A methionine on a long helix lies at the heart of this site, in a hydrophobic patch with charged residues around its rim. The target is a cyclic nucleotide-binding protein from Chloroflexota, and the binder is a helical minibinder of 86 residues.

Target sequence: MNSSVIAVLRRVDIFAGLNDLELSQIAQLCKVAKAKKGQIIFREDSDGDDLYVVHDGAVEIQVQTRGSDGQHRLSTINTAYEGQAFGEIAMLGGGSRSATAVASMNPTTLLVINGPELSTLCDTNTAIGYRIMRNFINDMIYKLRSASLLLRGHIKWQDNQLSQID

Starting binder: SSDEMLELFFRLLFEELRKLFREIGDEEAARKLSDPGVERFISQLREYRAEGRSLKEHAVDFHEEVKKSPEYSDGVDLFFNVLLAS

Here is the predicted structure of the unmutated complex.
Amino acid sequence: MNSSVIAVLRRVDIFAGLNDLELSQIAQLCKVAKAKKGQIIFREDSDGDDLYVVHDGAVEIQVQTRGSDGQHRLSTINTAYEGQAFGEIAMLGGGSRSATAVASMNPTTLLVINGPELSTLCDTNTAIGYRIMRNFINDMIYKLRSASLLLRGHIKWQDNQLSQID
Amino acid sequence: SSDEMLELFFRLLFEELRKLFREIGDEEAARKLSDPGVERFISQLREYRAEGRSLKEHAVDFHEEVKKSPEYSDGVDLFFNVLLAS
Repeated sequence: MNSSVIAVLRRVDIFAGLNDLELSQIAQLCKVAKAKKGQIIFREDSDGDDLYVVHDGAVEIQVQTRGSDGQHRLSTINTAYEGQAFGEIAMLGGGSRSATAVASMNPTTLLVINGPELSTLCDTNTAIGYRIMRNFINDMIYKLRSASLLLRGHIKWQDNQLSQID
Repeated sequence: SSDEMLELFFRLLFEELRKLFREIGDEEAARKLSDPGVERFISQLREYRAEGRSLKEHAVDFHEEVKKSPEYSDGVDLFFNVLLAS
């Protein structure tokens, strides 16, 4: 079980650069969960401080937006695929989810990592903590770079689409 | 320590964001991320946590204030969208 989880963790972006001993410490904090397409993993504004990693499948990250007609809608702003983490901002900020996470493939297999225990590990082993922090930052920059390239090519078109909901 | 880790996280993140915006040629966004406003965002992290507010609430409030600034840029808006999606 532990070695199987370590093999999965070795492929995870936010754990890049950690050796097997370091990964084994994280593996002790992991549980496996499965979700069906359409299953809500967590809701915007709910309590929760677990970190999630997609092992297989995909998870859509959605936020509620309010149209000019006063109606609320969910808009997908990101999709997490195999090897990608989500839910990390709640772990950093202590509690409230900033978005709704919904499994978008059937099945979706997740690693669920206890946030408080991971935070304690990072505080007590600062080499692990610094590496994970840098990897989170790199992941956010990667997402921004991809979105920025999209915006450069489609800013006027996409901006017009988004602003029409006001 | 949690507060110190969060502050370090945002300082490093803003450093990498400035590099990204210079790389893609958005000098206004890069300059904006060097403003005293960034230090204000970071310094306010301790206050909102002491009040029991979430990082999301702080980020949304700050983002709305920045939008009203004459120095607002689309790069800052994109950053907050990515932050809130994480």

That methionine, target Met140, meets both helix 1 and helix 5 of the binder. Helix 1 follows the target helix from Met133 to Arg152, while binder helix 4 reaches target Ile89, Glu44 and Asp45. All structures and outcomes here come from computer prediction, with nothing measured at the bench. Each mutant is compared with the parent, meaning the best design up to that point.

## Mutant 1: S86N

Ser86, the binder's last residue, only grazes the target at Gly87, Glu88, Ile89, Ser98 and Met140. With asparagine there, predicted affinity decreases. Asn86 hydrogen bonds to target Lys143, but binder Leu78 loses target Leu151. The longer side chain may shift helix 5 at a cost the new bond cannot repay.

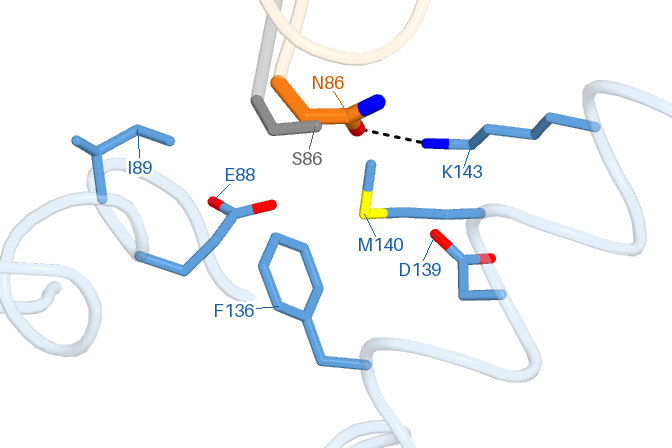
S86N near target Glu88, Met140 and Lys143, with the old side chain in gray, the new one in orange and target residues in blue. The close-ups each come from a single predicted structure, whose polar contacts are dashed; the discussion ignores those that don't recur across predictions.

## Mutant 2: E23Y

Glu23, on binder helix 1, forms a salt bridge with target Arg145. Its replacement by tyrosine is predicted to diminish binding. Tyr23 lies against the arginine and hydrogen bonds to it, while binder Leu78 leaves target Leu151. A neutral ring is probably a poorer partner for this positive charge than a carboxylate.

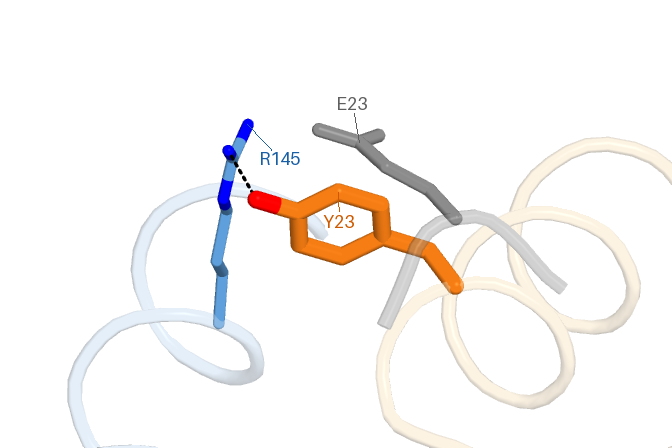
E23Y beside target Arg145.

## Mutant 3: L17A

Leu17 of binder helix 1 rests against target Ile141 and Leu144, and this replacement trims it to a methyl group. Predicted affinity increases sharply, and L17A becomes the parent.

Ala17 hardly reaches either residue, but binder Phe21 now meets target Leu144, and binder Val82 gains target Met140 and Lys143. Leucine may have been acting as a wedge, keeping nearby side chains from settling. A residue can make hydrophobic contacts and still be too large for its place.

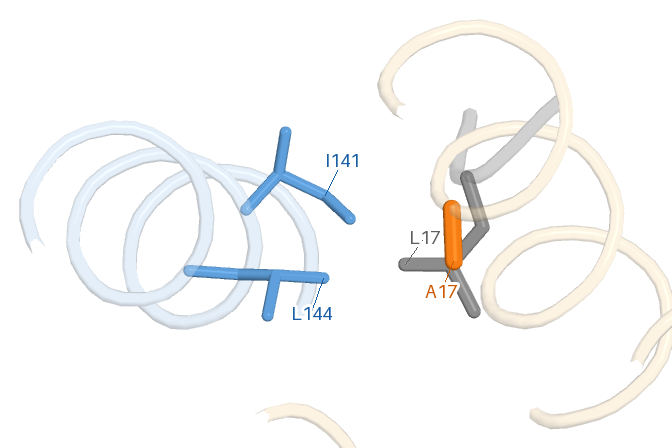
L17A facing target Ile141 and Leu144.

## Mutant 4: M5H

Early in binder helix 1, Met5 touches target Gly129 and Met133. Histidine leaves predicted affinity about the same, so the parent stays. His5 leans on target Asp123 and hydrogen bonds to it, while binder Leu83 loses target Met140. The polar gain may roughly offset the lost packing.

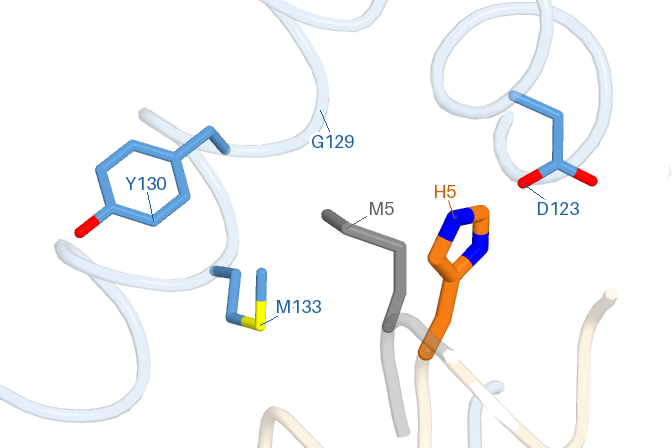
M5H with target Asp123, Gly129, Tyr130 and Met133.

## Mutant 5: A59I

Ala59 sits on binder helix 4 and has no consistent contact with the target. Isoleucine is predicted to boost binding, and the parent now carries both A59I and L17A.

Ile59 reaches target Ile89. Binder Leu55, Asn81 and Leu84 also pick up target Leu92, Ile77 and Val63, respectively, although binder Val82 lets go of target Lys143 and Leu144. The likely benefit is that a larger nonpolar side chain fills space alanine left empty.

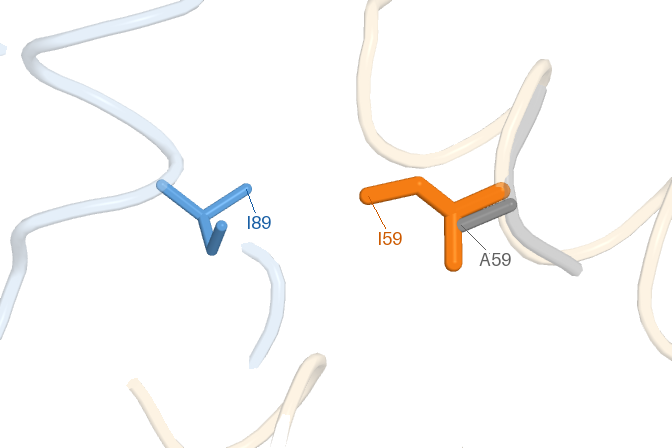
A59I next to target Ile89.

## Mutant 6: A17P

Binder Ala17, which just brushes target Ile141 and Leu144, becomes proline. Predicted affinity decreases steeply, and alanine stays. Pro17 contacts both residues and the start of the helix gains contacts too, but binder Leu13 loses target Ile137. Proline lacks the backbone NH needed for helical hydrogen bonding, so it probably distorts helix 1.

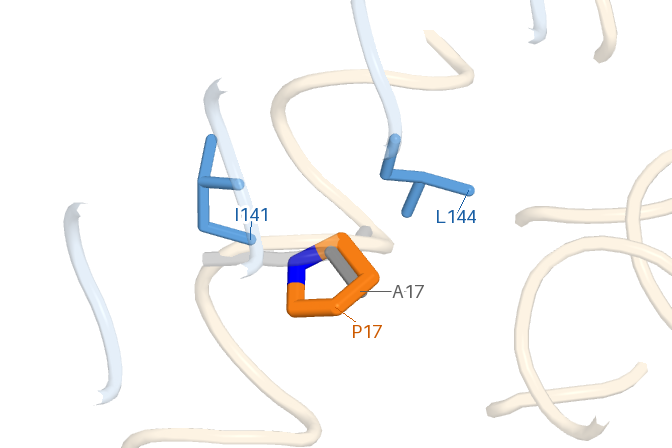
A17P opposite target Ile141 and Leu144.

## Mutant 7: S86E

In the current parent, Ser86 touches target Met140 and makes backbone-to-backbone hydrogen bonds with target Gly87 and Glu88. A glutamate here is predicted to diminish binding.

Glu86 keeps those bonds and adds others, including a salt bridge to target Lys143. However, its charge lands near target Glu88 and Asp139, and binder Asn81, Leu84 and Ala85 lose their respective contacts with target Ile77, Val63 and Ile61. Repulsion and lost packing plausibly outweigh the gains. Both larger residues tried here reach Lys143, and neither is kept.

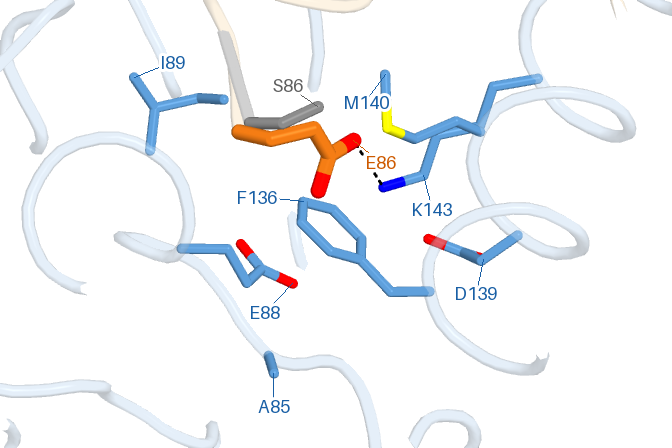
S86E among target Glu88, Ile89, Phe136, Asp139, Met140 and Lys143.

## Mutant 8: M5F

Binder Met5, which contacts target Met133 in this parent, is replaced by phenylalanine. Predicted affinity holds steady. The ring covers target Leu92 and Gly129 as well as Met133, and binder Leu78 regains target Leu151. Taken with the histidine result, this suggests a tolerant position, and methionine stays.

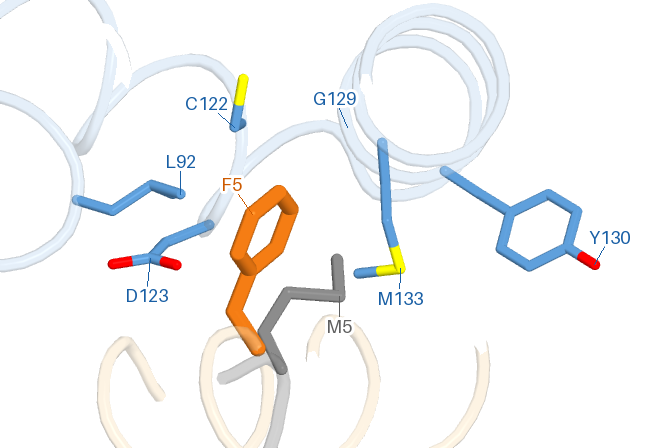
M5F with target Leu92, Gly129, Met133 and their neighbors.

## Mutant 9: F79K

Phe79 on binder helix 5 lies against target Leu144. When it becomes lysine, predicted affinity decreases. Lys79 still touches Leu144 and binder Val82 gains contacts, but binder Phe21, Leu78 and Leu83 lose target Leu144, Ser148 and Ile89, respectively. The ring probably supports a hydrophobic cluster that a flexible, charged side chain unsettles.

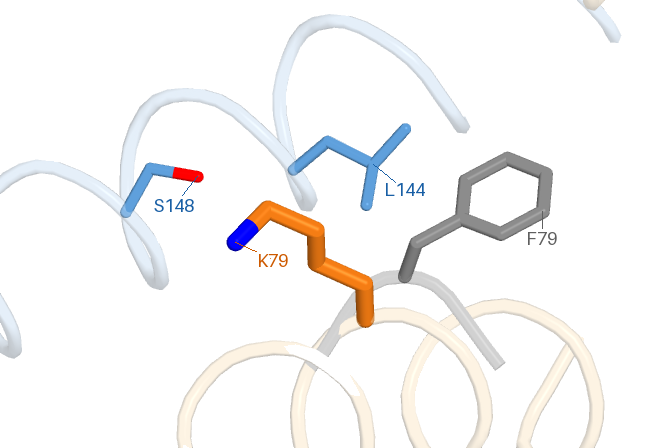
F79K near target Leu144 and Ser148.

## Mutant 10: L20F

Leu20 of binder helix 1 spans target Ile141, Leu144 and Arg145. Phenylalanine makes no appreciable difference to predicted binding and is not kept. It touches the same residues, while binder Val82 gains target Lys143 and binder Ile24 loses target Leu149. Either hydrophobic side chain seems able to cover this surface.

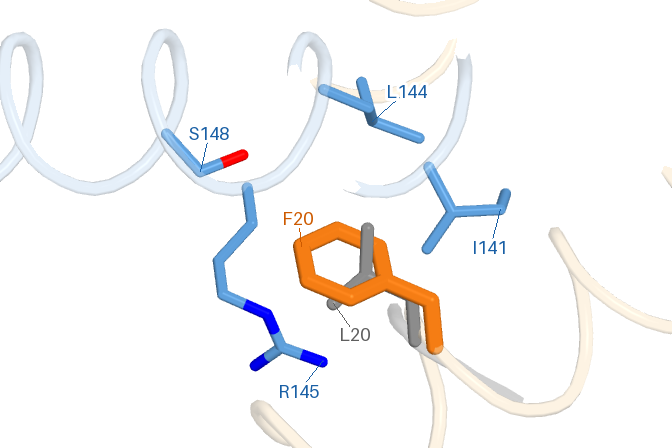
L20F with target Ile141, Leu144, Arg145 and Ser148.

## Mutant 11: I24P

Ile24, toward the end of binder helix 1, contacts target Leu149. Proline is predicted to diminish binding greatly. Pro24 has no lasting target contact, and the salt bridge from binder Glu23 to target Arg145 disappears, though binder Leu13 gains target Ile141. Proline likely deforms this turn, displacing its neighbor as well as giving up its own packing.

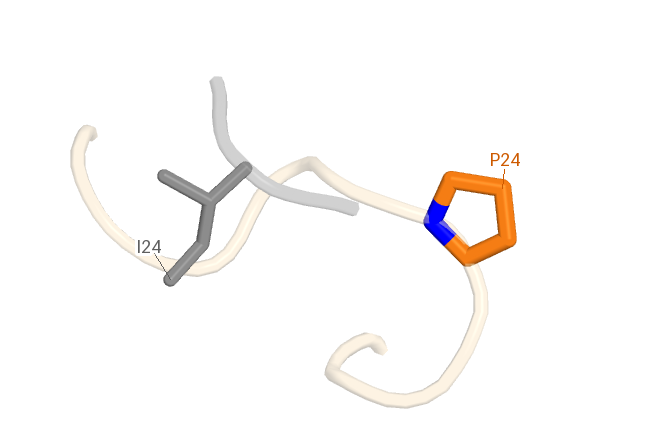
I24P, with the old binder laid onto the new pose and no target residue close enough to draw.

## Mutant 12: F9L

Phe9 on binder helix 1 nestles among target Leu92, Met133, Ile137 and Met140. With leucine, predicted affinity is essentially unchanged, and the parent stands. Leu9 keeps Leu92 and Met133 and adds target Phe136. Binder Phe79 picks up Met140, while binder Ser86 loses its backbone bond to target Glu88. The patch appears able to repack around a smaller hydrophobic residue.

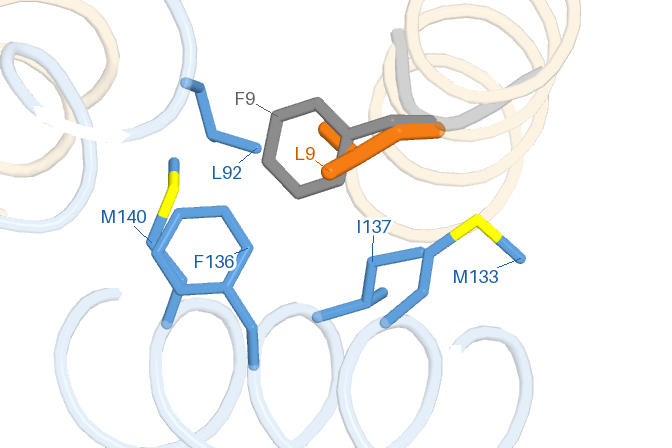
F9L among target Leu92, Met133, Phe136, Ile137 and Met140.

## Mutant 13: V82W

Val82 of binder helix 5, which touches target Met140, gives way to tryptophan. Predicted affinity decreases. The indole lies against target Asn78, Lys143 and Ala147 instead, and binder Asn81 and Leu84 lose target Ile77 and Val63. Its bulk may push helix 5 away from the target's strands.

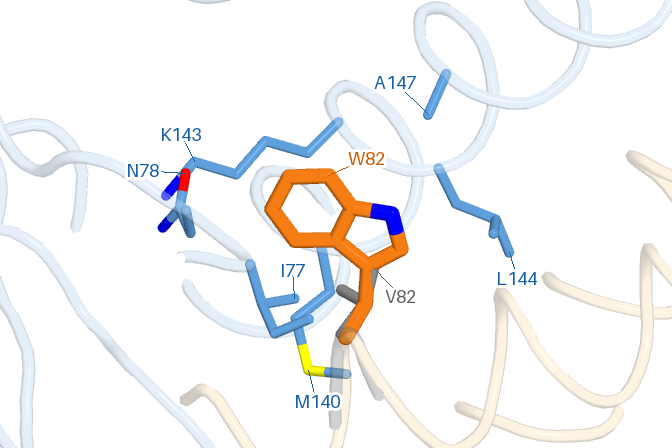
V82W with target Ile77, Asn78, Met140, Lys143 and Ala147.

## Mutant 14: A17T

Binder Ala17, in only glancing contact with target Ile141 and Leu144, becomes threonine. Predicted binding stays level, so alanine is retained. Thr17 makes equally little contact, and nothing changes elsewhere. This fits the idea that the position suits a residue smaller than leucine, provided it preserves the helical backbone.

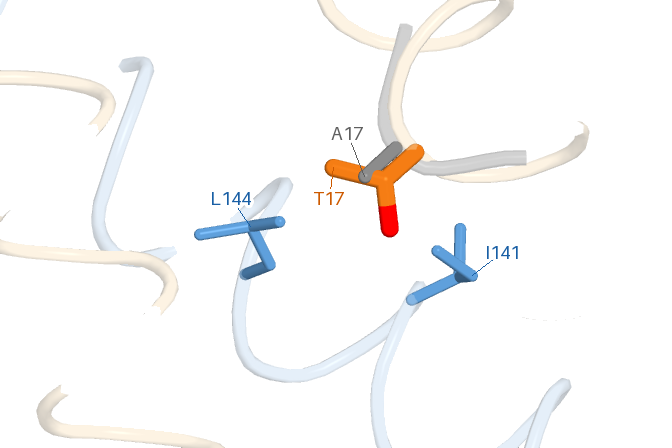
A17T alongside target Ile141 and Leu144.

## Mutant 15: D26N

Asp26, in the binder loop after helix 1, skims target Arg152. Removing its charge with asparagine has little effect on predicted affinity, and the parent is unchanged. Asn26 is just as loosely placed, suggesting that these opposite charges contribute little as a pair.

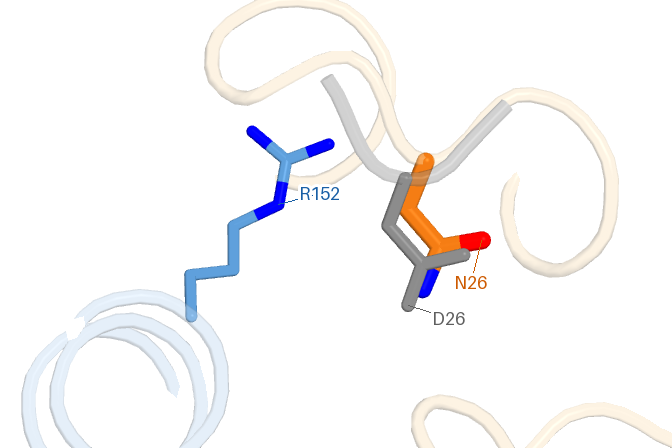
D26N near target Arg152.

## Mutant 16: S54R

Ser54, in the loop leading into binder helix 4, makes faint contact with target Ser96. Arginine is predicted to bind about equally well and is not carried forward. Arg54 rests on Ser96 and forms a salt bridge with target Asp47, but binder Ile59 loses target Ile89. The two changes may cancel.

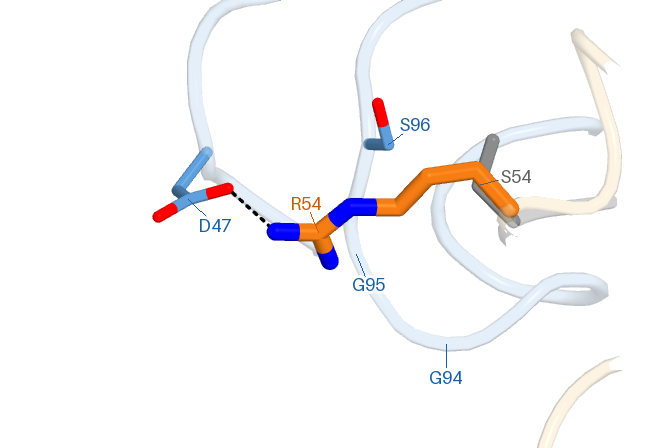
S54R with target Asp47, Gly94, Gly95 and Ser96.

## Mutant 17: N81T

Asn81 on binder helix 5 touches Ile77 on a target strand. After replacement by threonine, predicted affinity scarcely moves, and asparagine stays. Thr81 keeps that contact. Binder Arg49 hydrogen bonds to the backbone of target Gly93 and binder Val82 meets target Leu144, while contacts with target Val63 and Ile61 lapse. It looks like an even trade.

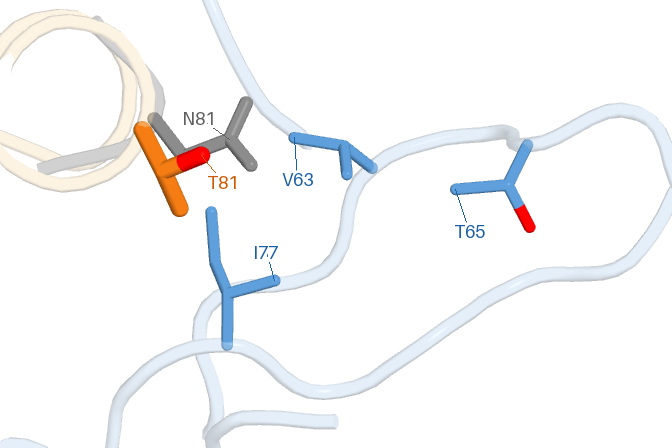
N81T beside target Val63, Thr65 and Ile77.

## Mutant 18: L8Y

Leu8 of binder helix 1 sits against target Tyr130 and Met133. Tyrosine gives much the same predicted affinity and is not kept. It retains both contacts and hydrogen bonds to target Arg134, while binder Ser2 and Met5 gain contacts nearby. The contacts alone do not explain why these additions bring no benefit.

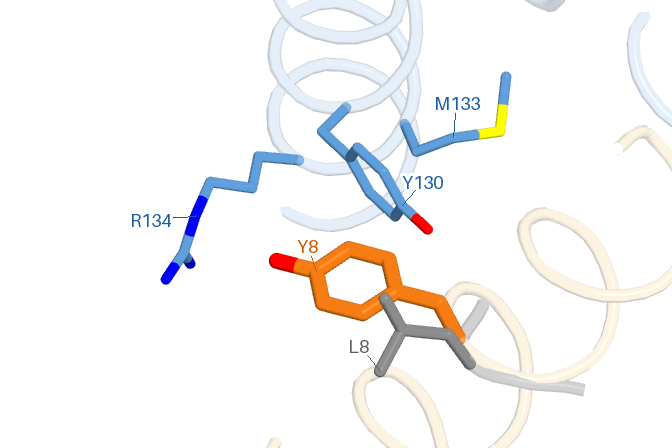
L8Y with target Tyr130, Met133 and Arg134.

## What this target wants

The best design overall carries L17A and A59I. Its predicted affinity is far above that of the starting binder, and its interface is modelled with confidence.

Final binder: SSDEMLELFFRLLFEEARKLFREIGDEEAARKLSDPGVERFISQLREYRAEGRSLKEHIVDFHEEVKKSPEYSDGVDLFFNVLLAS

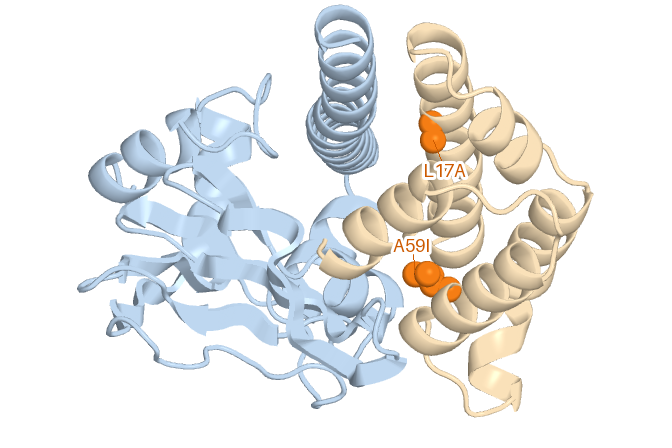
The final complex, with the target in pale blue, the binder in pale orange and the side chains of binder Ala17 and Ile59 as orange spheres.

The predictions favor a closely fitted hydrophobic face along the target helix from Met133 to Leu144. Binder Leu8, Phe9, Leu12, Leu13, Leu20 and Phe21 supply it from helix 1, with Phe79, Val82 and Leu83 from helix 5, though several of these were never varied. Size matters locally: binder position 17 does best with small alanine or threonine, whereas position 59 benefits from an isoleucine that reaches target Ile89. Leucine and phenylalanine serve about equally at binder positions 9 and 20.

At the rim, the predictions favor keeping binder Glu23 opposite target Arg145, and a compact Ser86 whose backbone pairs with target Gly87 and Glu88. Binder Lys56 bridges to target Glu44 and Asp45, but its contribution is untested. Binder positions 5, 8, 26, 54 and 81 accept the replacements tried without predicted gain.

The binder changes to avoid are proline at 17 or 24 in helix 1, lysine in place of Phe79, and excess bulk such as leucine at 17 or tryptophan at 82. The same goes for asparagine or glutamate at 86, where a new bond to target Lys143 comes with lost packing elsewhere and lower predicted affinity.